Recognition of a response regulatory domain by a helical minibinder

A protein surface that mixes exposed hydrocarbon with charged groups poses a problem of desolvation. Covering the hydrocarbon is favorable, but it also strips water from the polar neighbors, which then need new partners at suitable distances and angles. The site considered here, on a response regulatory domain-containing protein from seed plants (Spermatophyta), was of this kind: a stretch of helix bearing leucine, valine and methionine among acidic and basic residues, bordered by loops.

The target sequence was: MADYGDEPHVLAVDDNLVDRKMIEALLKNSSCRVTTAENGMRALEYLGIRDDQPGESSVSATTSKVNLIITDYCMPGMTGFELLKKVKGSSILKEVPVVIVSSENVPTRINKCLAEGAQMFMLKPLKASDVKKLRCHLMNCRT

The starting binder, a helical protein of 85 residues, was: SPSLEAFYRTSFRHVRRLLRQGRPQQALAALKDMDREFKRRVQQRRQQMKEAGAGGAELARFFARMGAIQRRMEALYDRRVGPAL

The two are predicted to dock like this:
Amino acid sequence: MADYGDEPHVLAVDDNLVDRKMIEALLKNSSCRVTTAENGMRALEYLGIRDDQPGESSVSATTSKVNLIITDYCMPGMTGFELLKKVKGSSILKEVPVVIVSSENVPTRINKCLAEGAQMFMLKPLKASDVKKLRCHLMNCRT
Amino acid sequence: SPSLEAFYRTSFRHVRRLLRQGRPQQALAALKDMDREFKRRVQQRRQQMKEAGAGGAELARFFARMGAIQRRMEALYDRRVGPAL
Repeated sequence: MADYGDEPHVLAVDDNLVDRKMIEALLKNSSCRVTTAENGMRALEYLGIRDDQPGESSVSATTSKVNLIITDYCMPGMTGFELLKKVKGSSILKEVPVVIVSSENVPTRINKCLAEGAQMFMLKPLKASDVKKLRCHLMNCRT
Repeated sequence: SPSLEAFYRTSFRHVRRLLRQGRPQQALAALKDMDREFKRRVQQRRQQMKEAGAGGAELARFFARMGAIQRRMEALYDRRVGPAL
């Protein structure tokens, strides 16, 4: 369970340089610790999820605890949906909330992400009000 | 590819021009578009090289050059566009 007295630690995953920098600044200005990753594979490395060793993770060996993952949907190589599945398939990390962000409002993508366990689906560009909703959710919701 | 590097140089110059004109929000939008288009062109070129049977050394040199360009775009944001917002 996250420590709501400390800044939550957010892993922000986005292959677009500008979008990644903007979400990092937005989150830092909203009392979050932020780590960024430029693609899904780098995110998995940070989380300690190895593609050839599913279900086993060494998160405590290489990374600090992550309280929330925010990932873009459309990324080359590994989409945000594929990243979501890998996180939810991890026995250690499946309880970490995953939020999908996208430039496109596509209902089938939204439904697919939510059905696979995404906490929320949000449209870009994110605003401070969006981050306040996320923080409130982390502080008030235990699911 | 000369066309990919020409695209980068033209786009980089455009972003810098917008900054000099005191238009940092437009410079941000242009940088976002430049990054998206650069990545699209890199993926397209990678696929062409793969279909043409490019060897590992050729691919490594290509990606080293693309990495350098990516770092320059990141520096442009960190040193110029971001601070101007």

Every structure and outcome below was computed, with a model judging predicted interfaces, and none was measured. Each design was made from the best design so far and ranked against it. The starting binder, which held that role at the outset, could not be placed on the target with confidence.

Predicted binding after p.Gln43Arg remained comparable to that of the starting binder. The change put a longer, positively charged side chain in place of a neutral amide on binder helix 2. Neither version had a reliable placement from which to read contacts, and the starting binder was retained.

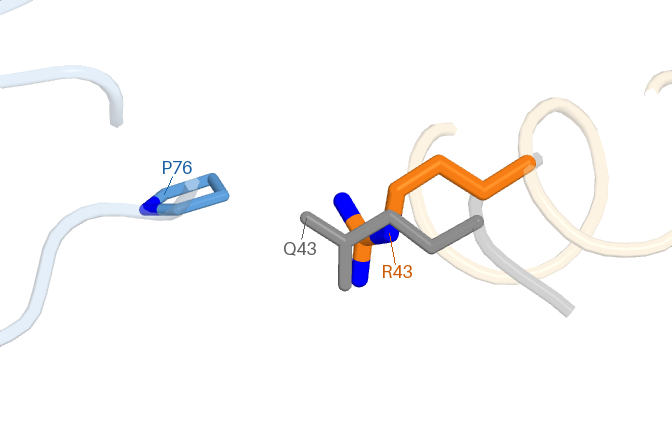
The change p.Gln43Arg near target Pro76, with the old side chain gray, the new one orange and target residues blue, as in all the close-ups. Only one of the repeated predictions is pictured each time, with dashes for its possible hydrogen bonds; the text counts only contacts that most of the models share.

The change p.Met73Val yielded a binder predicted to be looser, and was set aside. Valine is shorter than methionine and, being branched close to the backbone, less suited to a helix. This may have mattered in helix 3, although the complex was too uncertain to show a cause.

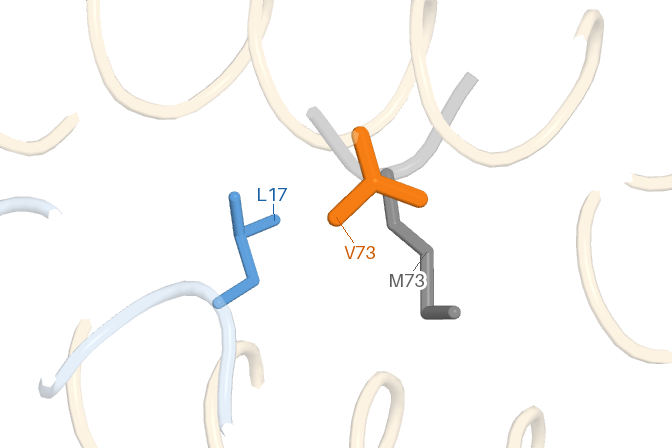
The change p.Met73Val, shown with target Leu17.

Per the model, binding after p.Gln43Leu moved downward. Leucine offered a side chain of similar size without the amide's ability to form hydrogen bonds. With the binding geometry still unresolved, no contact explained the decline, and glutamine stayed.

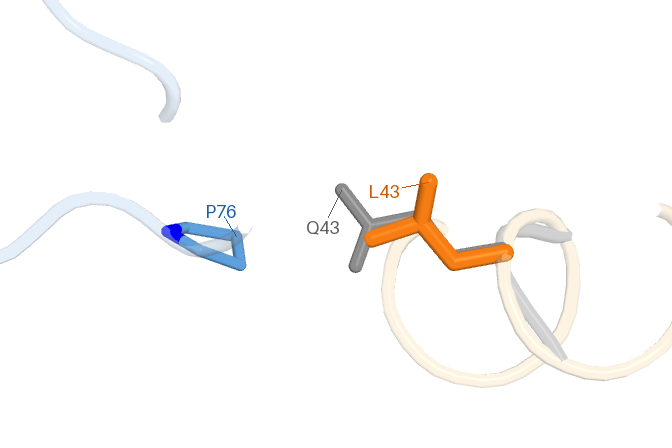
The change p.Gln43Leu beside target Pro76, with the old binder laid onto the new pose.

Modelled binding after p.Glu74Asp deteriorated. The change preserved a negative charge on helix 3 but drew it closer to the backbone. Reduced reach or aspartate's poorer fit in a helix could have been responsible, though there were no dependable contacts to support either idea. Glutamate was kept.

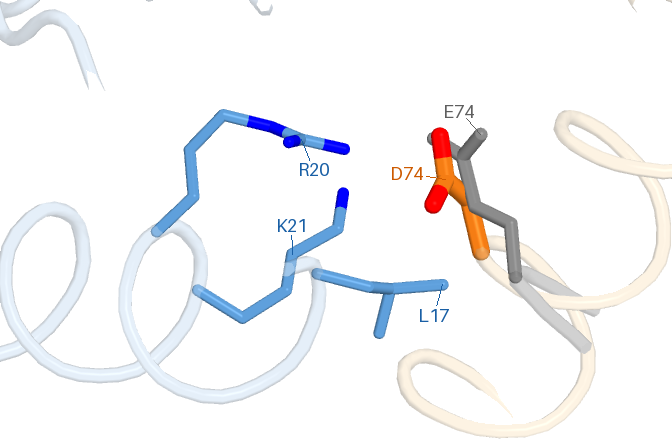
The change p.Glu74Asp, shown with target Leu17, Arg20 and Lys21.

The pair p.Gln43Glu + p.Asp78Trp gave a binder expected to hold the target more loosely. It added an acid to helix 2 and replaced another on helix 3 with a bulky aromatic ring. The placement remained doubtful and the two effects could not be separated, so the starting binder remained the best design so far without either change taking the blame.

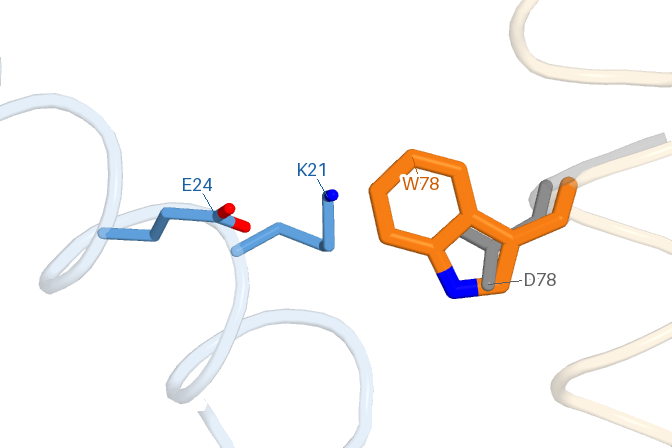
The change p.Asp78Trp beside target Lys21 and Glu24, with the old binder laid onto the new pose.

Computed binding after p.Arg16Gln + p.Phe63Asp moved sharply upward, and the binder now took up a well-defined position. Yet neither its Gln16, on helix 1, nor its Asp63, on helix 3, made lasting contact with the target. Together the changes lowered the positive charge of a very basic binder and removed an aromatic group, so an indirect effect on its fold or electrostatics was plausible. Neither could be credited alone, and both were carried forward.

In this new best design so far, binder helices 2 and 3 met the target around its Leu17 and Val18, with hydrogen bonds and salt bridges close by.

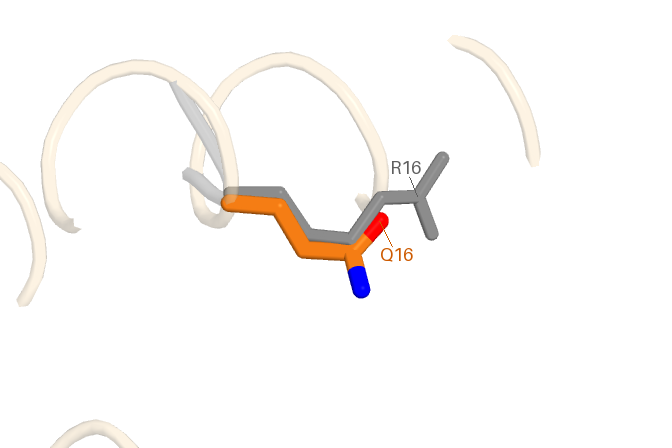
The change p.Arg16Gln, with no target residue near enough to be drawn.

Predicted binding after p.Leu31Met + p.Asp35Leu deteriorated greatly, and the pair was dropped. On helix 2, binder Leu31 had rested against target Val18. Binder Asp35 had fitted against target Asn16 and Leu17, forming hydrogen bonds to the former and to the backbone of the latter. A carboxylate suits the beginning of a target helix, where backbone NH groups lack their usual partners, and leucine cannot serve that role. This may explain why the complex lost its definition, but the more flexible methionine could also have contributed.

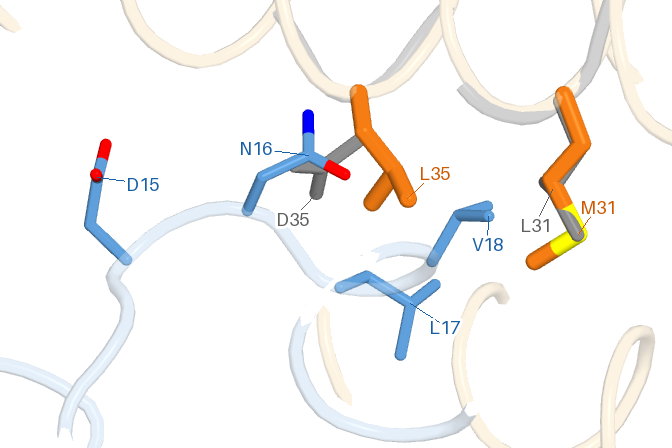
The changes p.Leu31Met + p.Asp35Leu, laid onto the earlier design's pose, with target Asp15, Asn16, Leu17 and Val18.

The change p.Met73Tyr yielded a far looser binder in the model and was not kept. Binder Met73 had only grazed target Leu17, yet with tyrosine the binder could no longer be positioned reliably. Since valine had also fared poorly in the starting binder, methionine's slender, adaptable chain may have suited the local packing better than either a branch or a ring.

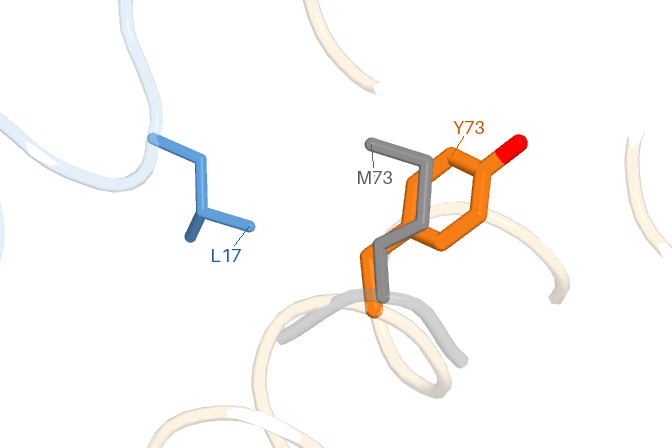
The change p.Met73Tyr, shown with target Leu17.

Per the model, binding after p.Lys39Leu moved steeply downward. Binder Lys39, on helix 2, had donated a hydrogen bond to the backbone of target Asp15 while lying near the like charge of target Arg20. Leucine removed both the possible repulsion and the donor, and left the docking uncertain. The hydrogen bond was apparently worth more than the repulsion cost, and lysine stayed.

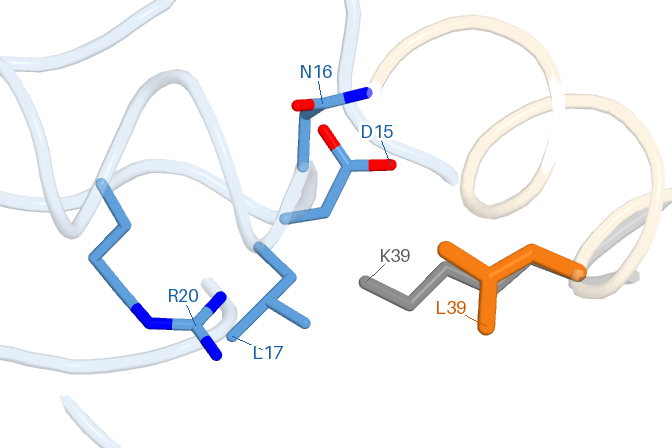
The change p.Lys39Leu, shown with target Asp15, Asn16, Leu17 and Arg20.

Modelled binding after p.Asp35Tyr + p.Gln70Glu deteriorated severely. A large ring replaced the compact carboxylate that had bonded to target Asn16 and the Leu17 backbone, while binder position 70, which had merely brushed Leu17 from helix 3, gained a charge. No trustworthy arrangement emerged, and neither change was kept. Both designs lacking Asp35 had now fallen far behind, which suggested an important role, although neither isolated it.

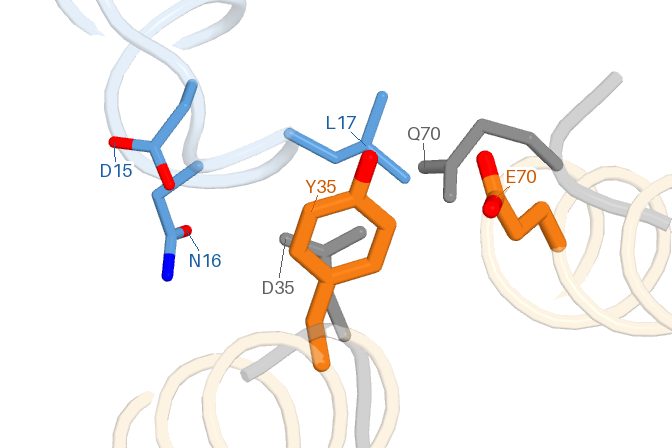
The changes p.Asp35Tyr + p.Gln70Glu, shown with target Asp15, Asn16 and Leu17.

The change p.Asp78Glu produced a binder predicted to be much looser. Binder Asp78, on helix 3, had formed a salt bridge with target Lys21. Glutamate carried the same charge only one methylene farther out, but the model no longer settled on a complex. The position therefore seemed to depend on where the carboxylate sat as well as on its charge, and aspartate was retained.

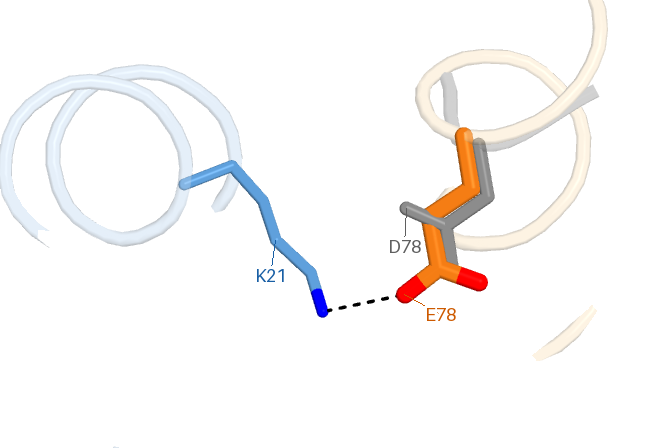
The change p.Asp78Glu, shown with target Lys21.

Computed binding after p.Glu74Leu + p.Tyr77Phe moved far downward. Binder Glu74 had lain against target Leu17 and formed a salt bridge with target Arg20, despite the nearby negative charge of target Glu38. One turn along helix 3, Tyr77 had leaned on target Lys21. Removing the carboxylate and the hydroxyl left the binder without a clear position. The lost ion pair was a likely cause, though a role for the hydroxyl could not be excluded, and both changes were discarded.

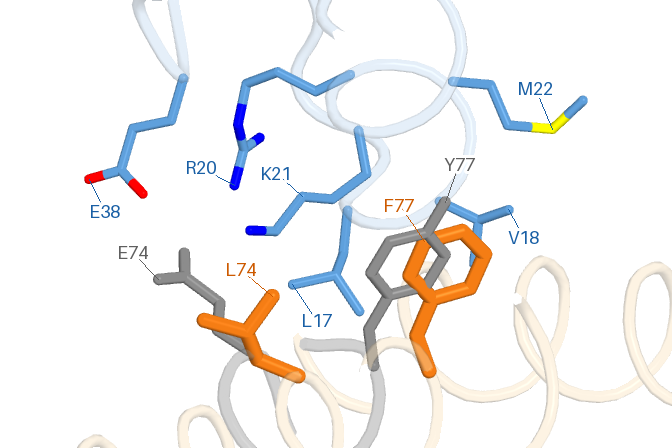
The changes p.Glu74Leu + p.Tyr77Phe, shown with target Leu17, Val18, Arg20, Lys21, Met22 and Glu38.

Predicted binding after p.Lys32Glu deteriorated. Binder Lys32, on helix 2, had packed against target Val18 and formed a salt bridge with target Asp19, a double role suited to its hydrocarbon stem and charged tip. Glutamate kept the packing but set one acid beside another. Binder Leu31 also lost its contact with Val18, and binder Asp35 its hydrogen bond to target Asn16, suggesting that the repulsion disturbed neighboring interactions. A new contact between binder Tyr77 and target Leu17 did not compensate, and lysine stayed.

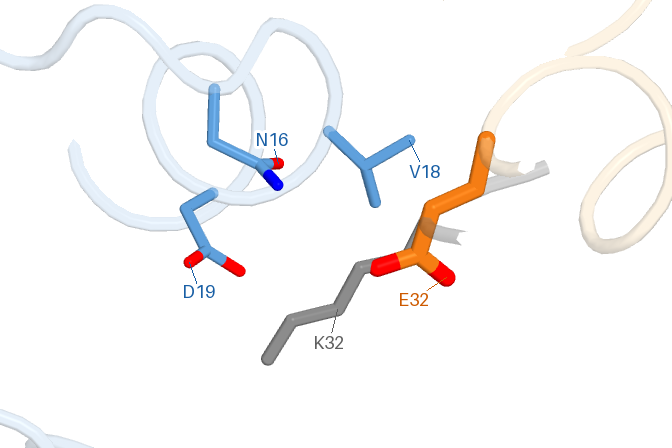
The change p.Lys32Glu, shown with target Asn16, Val18 and Asp19.

The change p.Glu74Trp yielded a far looser binder in the model and was set aside. Tryptophan offered more surface for target Leu17 but could not replace the salt bridge to target Arg20, and the binder's placement became unreliable. Taken with the aspartate and leucine designs, this suggested that position 74 needed both the charge and the length of glutamate.

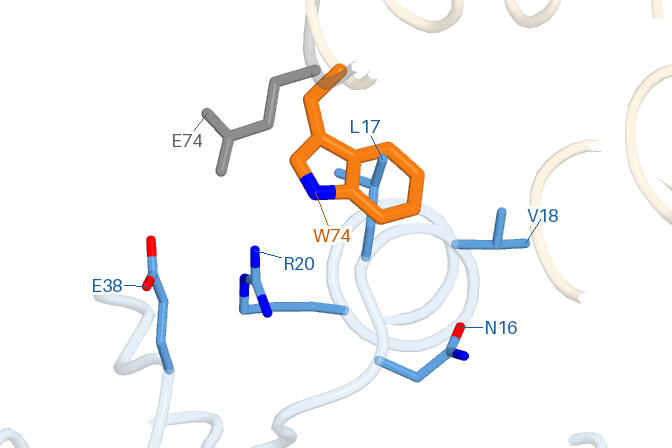
The change p.Glu74Trp, laid onto the earlier design's pose, with target Asn16, Leu17, Val18, Arg20 and Glu38.

Per the model, binding after p.Gln43Arg, now applied to the binder carrying Gln16 and Asp63, moved strongly upward. Arginine lay against Pro76 in a target loop, as glutamine had, while elsewhere on helix 2 binder Leu28 gained contact with target Met22. The longer, charged side chain may have adjusted the seating of the helix, but the contacts did not fully explain so large a gain. The same change had made little difference to the starting binder, so its value appeared to depend on the rest of the sequence. This became the best design so far.

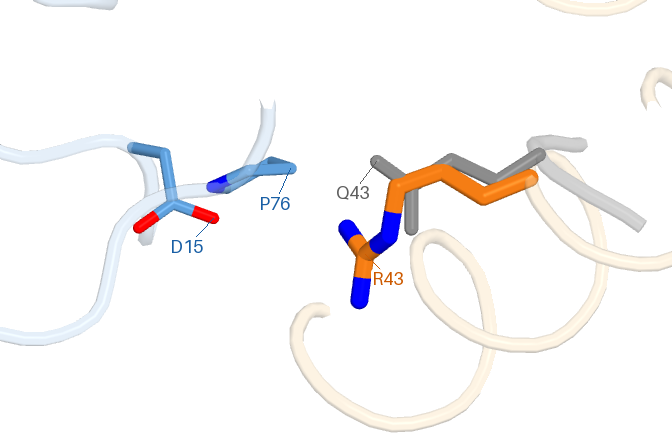
The change p.Gln43Arg, shown with target Asp15 and Pro76.

Modelled binding after p.Leu28Ala improved, and the change was kept. Binder Leu28 had packed against target Val18 and Met22, whereas alanine only skimmed Val18. Meanwhile binder Tyr77 gained packing against that same valine. A small, helix-favoring residue may thus have let helix 3 settle more favorably, outweighing the contact given up on helix 2.

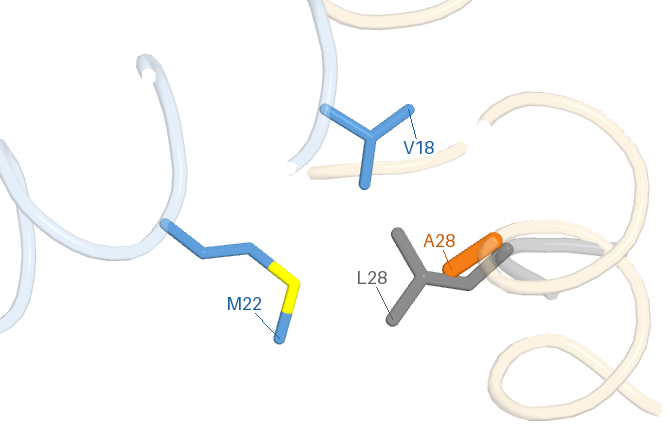
The change p.Leu28Ala, shown with target Val18 and Met22.

The best design overall carried p.Arg16Gln + p.Leu28Ala + p.Gln43Arg + p.Phe63Asp. It had a confidently modelled interface and was predicted to bind far better than the starting binder.

Its sequence was: SPSLEAFYRTSFRHVQRLLRQGRPQQAAAALKDMDREFKRRVRQRRQQMKEAGAGGAELARFDARMGAIQRRMEALYDRRVGPAL

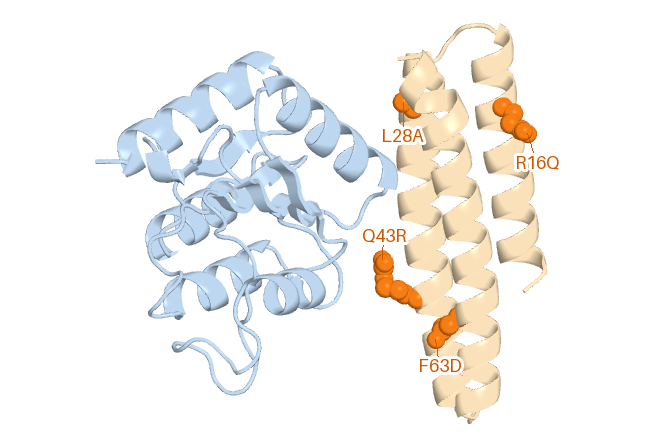
The whole final complex, with the target pale blue, the binder pale orange and the side chains that differ from the start as orange spheres.

For this target, the predictions favored two helices that covered Leu17 and Val18 while supplying partners for the surrounding polar groups. On binder helix 2, that meant an aliphatic Leu31 against target Val18, a positive Lys32 paired with target Asp19, a compact acceptor in Asp35 for target Asn16 and the Leu17 backbone, and a donor in Lys39 for the backbone of target Asp15. A small residue was preferred at position 28, and arginine at position 43 against target Pro76. On helix 3, the favored residues were a flexible Met73, an aromatic Tyr77 against target Val18 and Lys21, and acids of particular lengths, Glu74 and Asp78. In the final complex both acids paired with target Lys21, Glu74 having exchanged partners from Arg20 while still covering Leu17. Away from the interface, binder Gln16 and Asp63 were favored as a pair.

The predictions disfavored replacing the binder's charged contacts with hydrophobic or aromatic groups, placing an acid opposite target Asp19, putting a branched or aromatic residue at position 73, and treating aspartate and glutamate as interchangeable.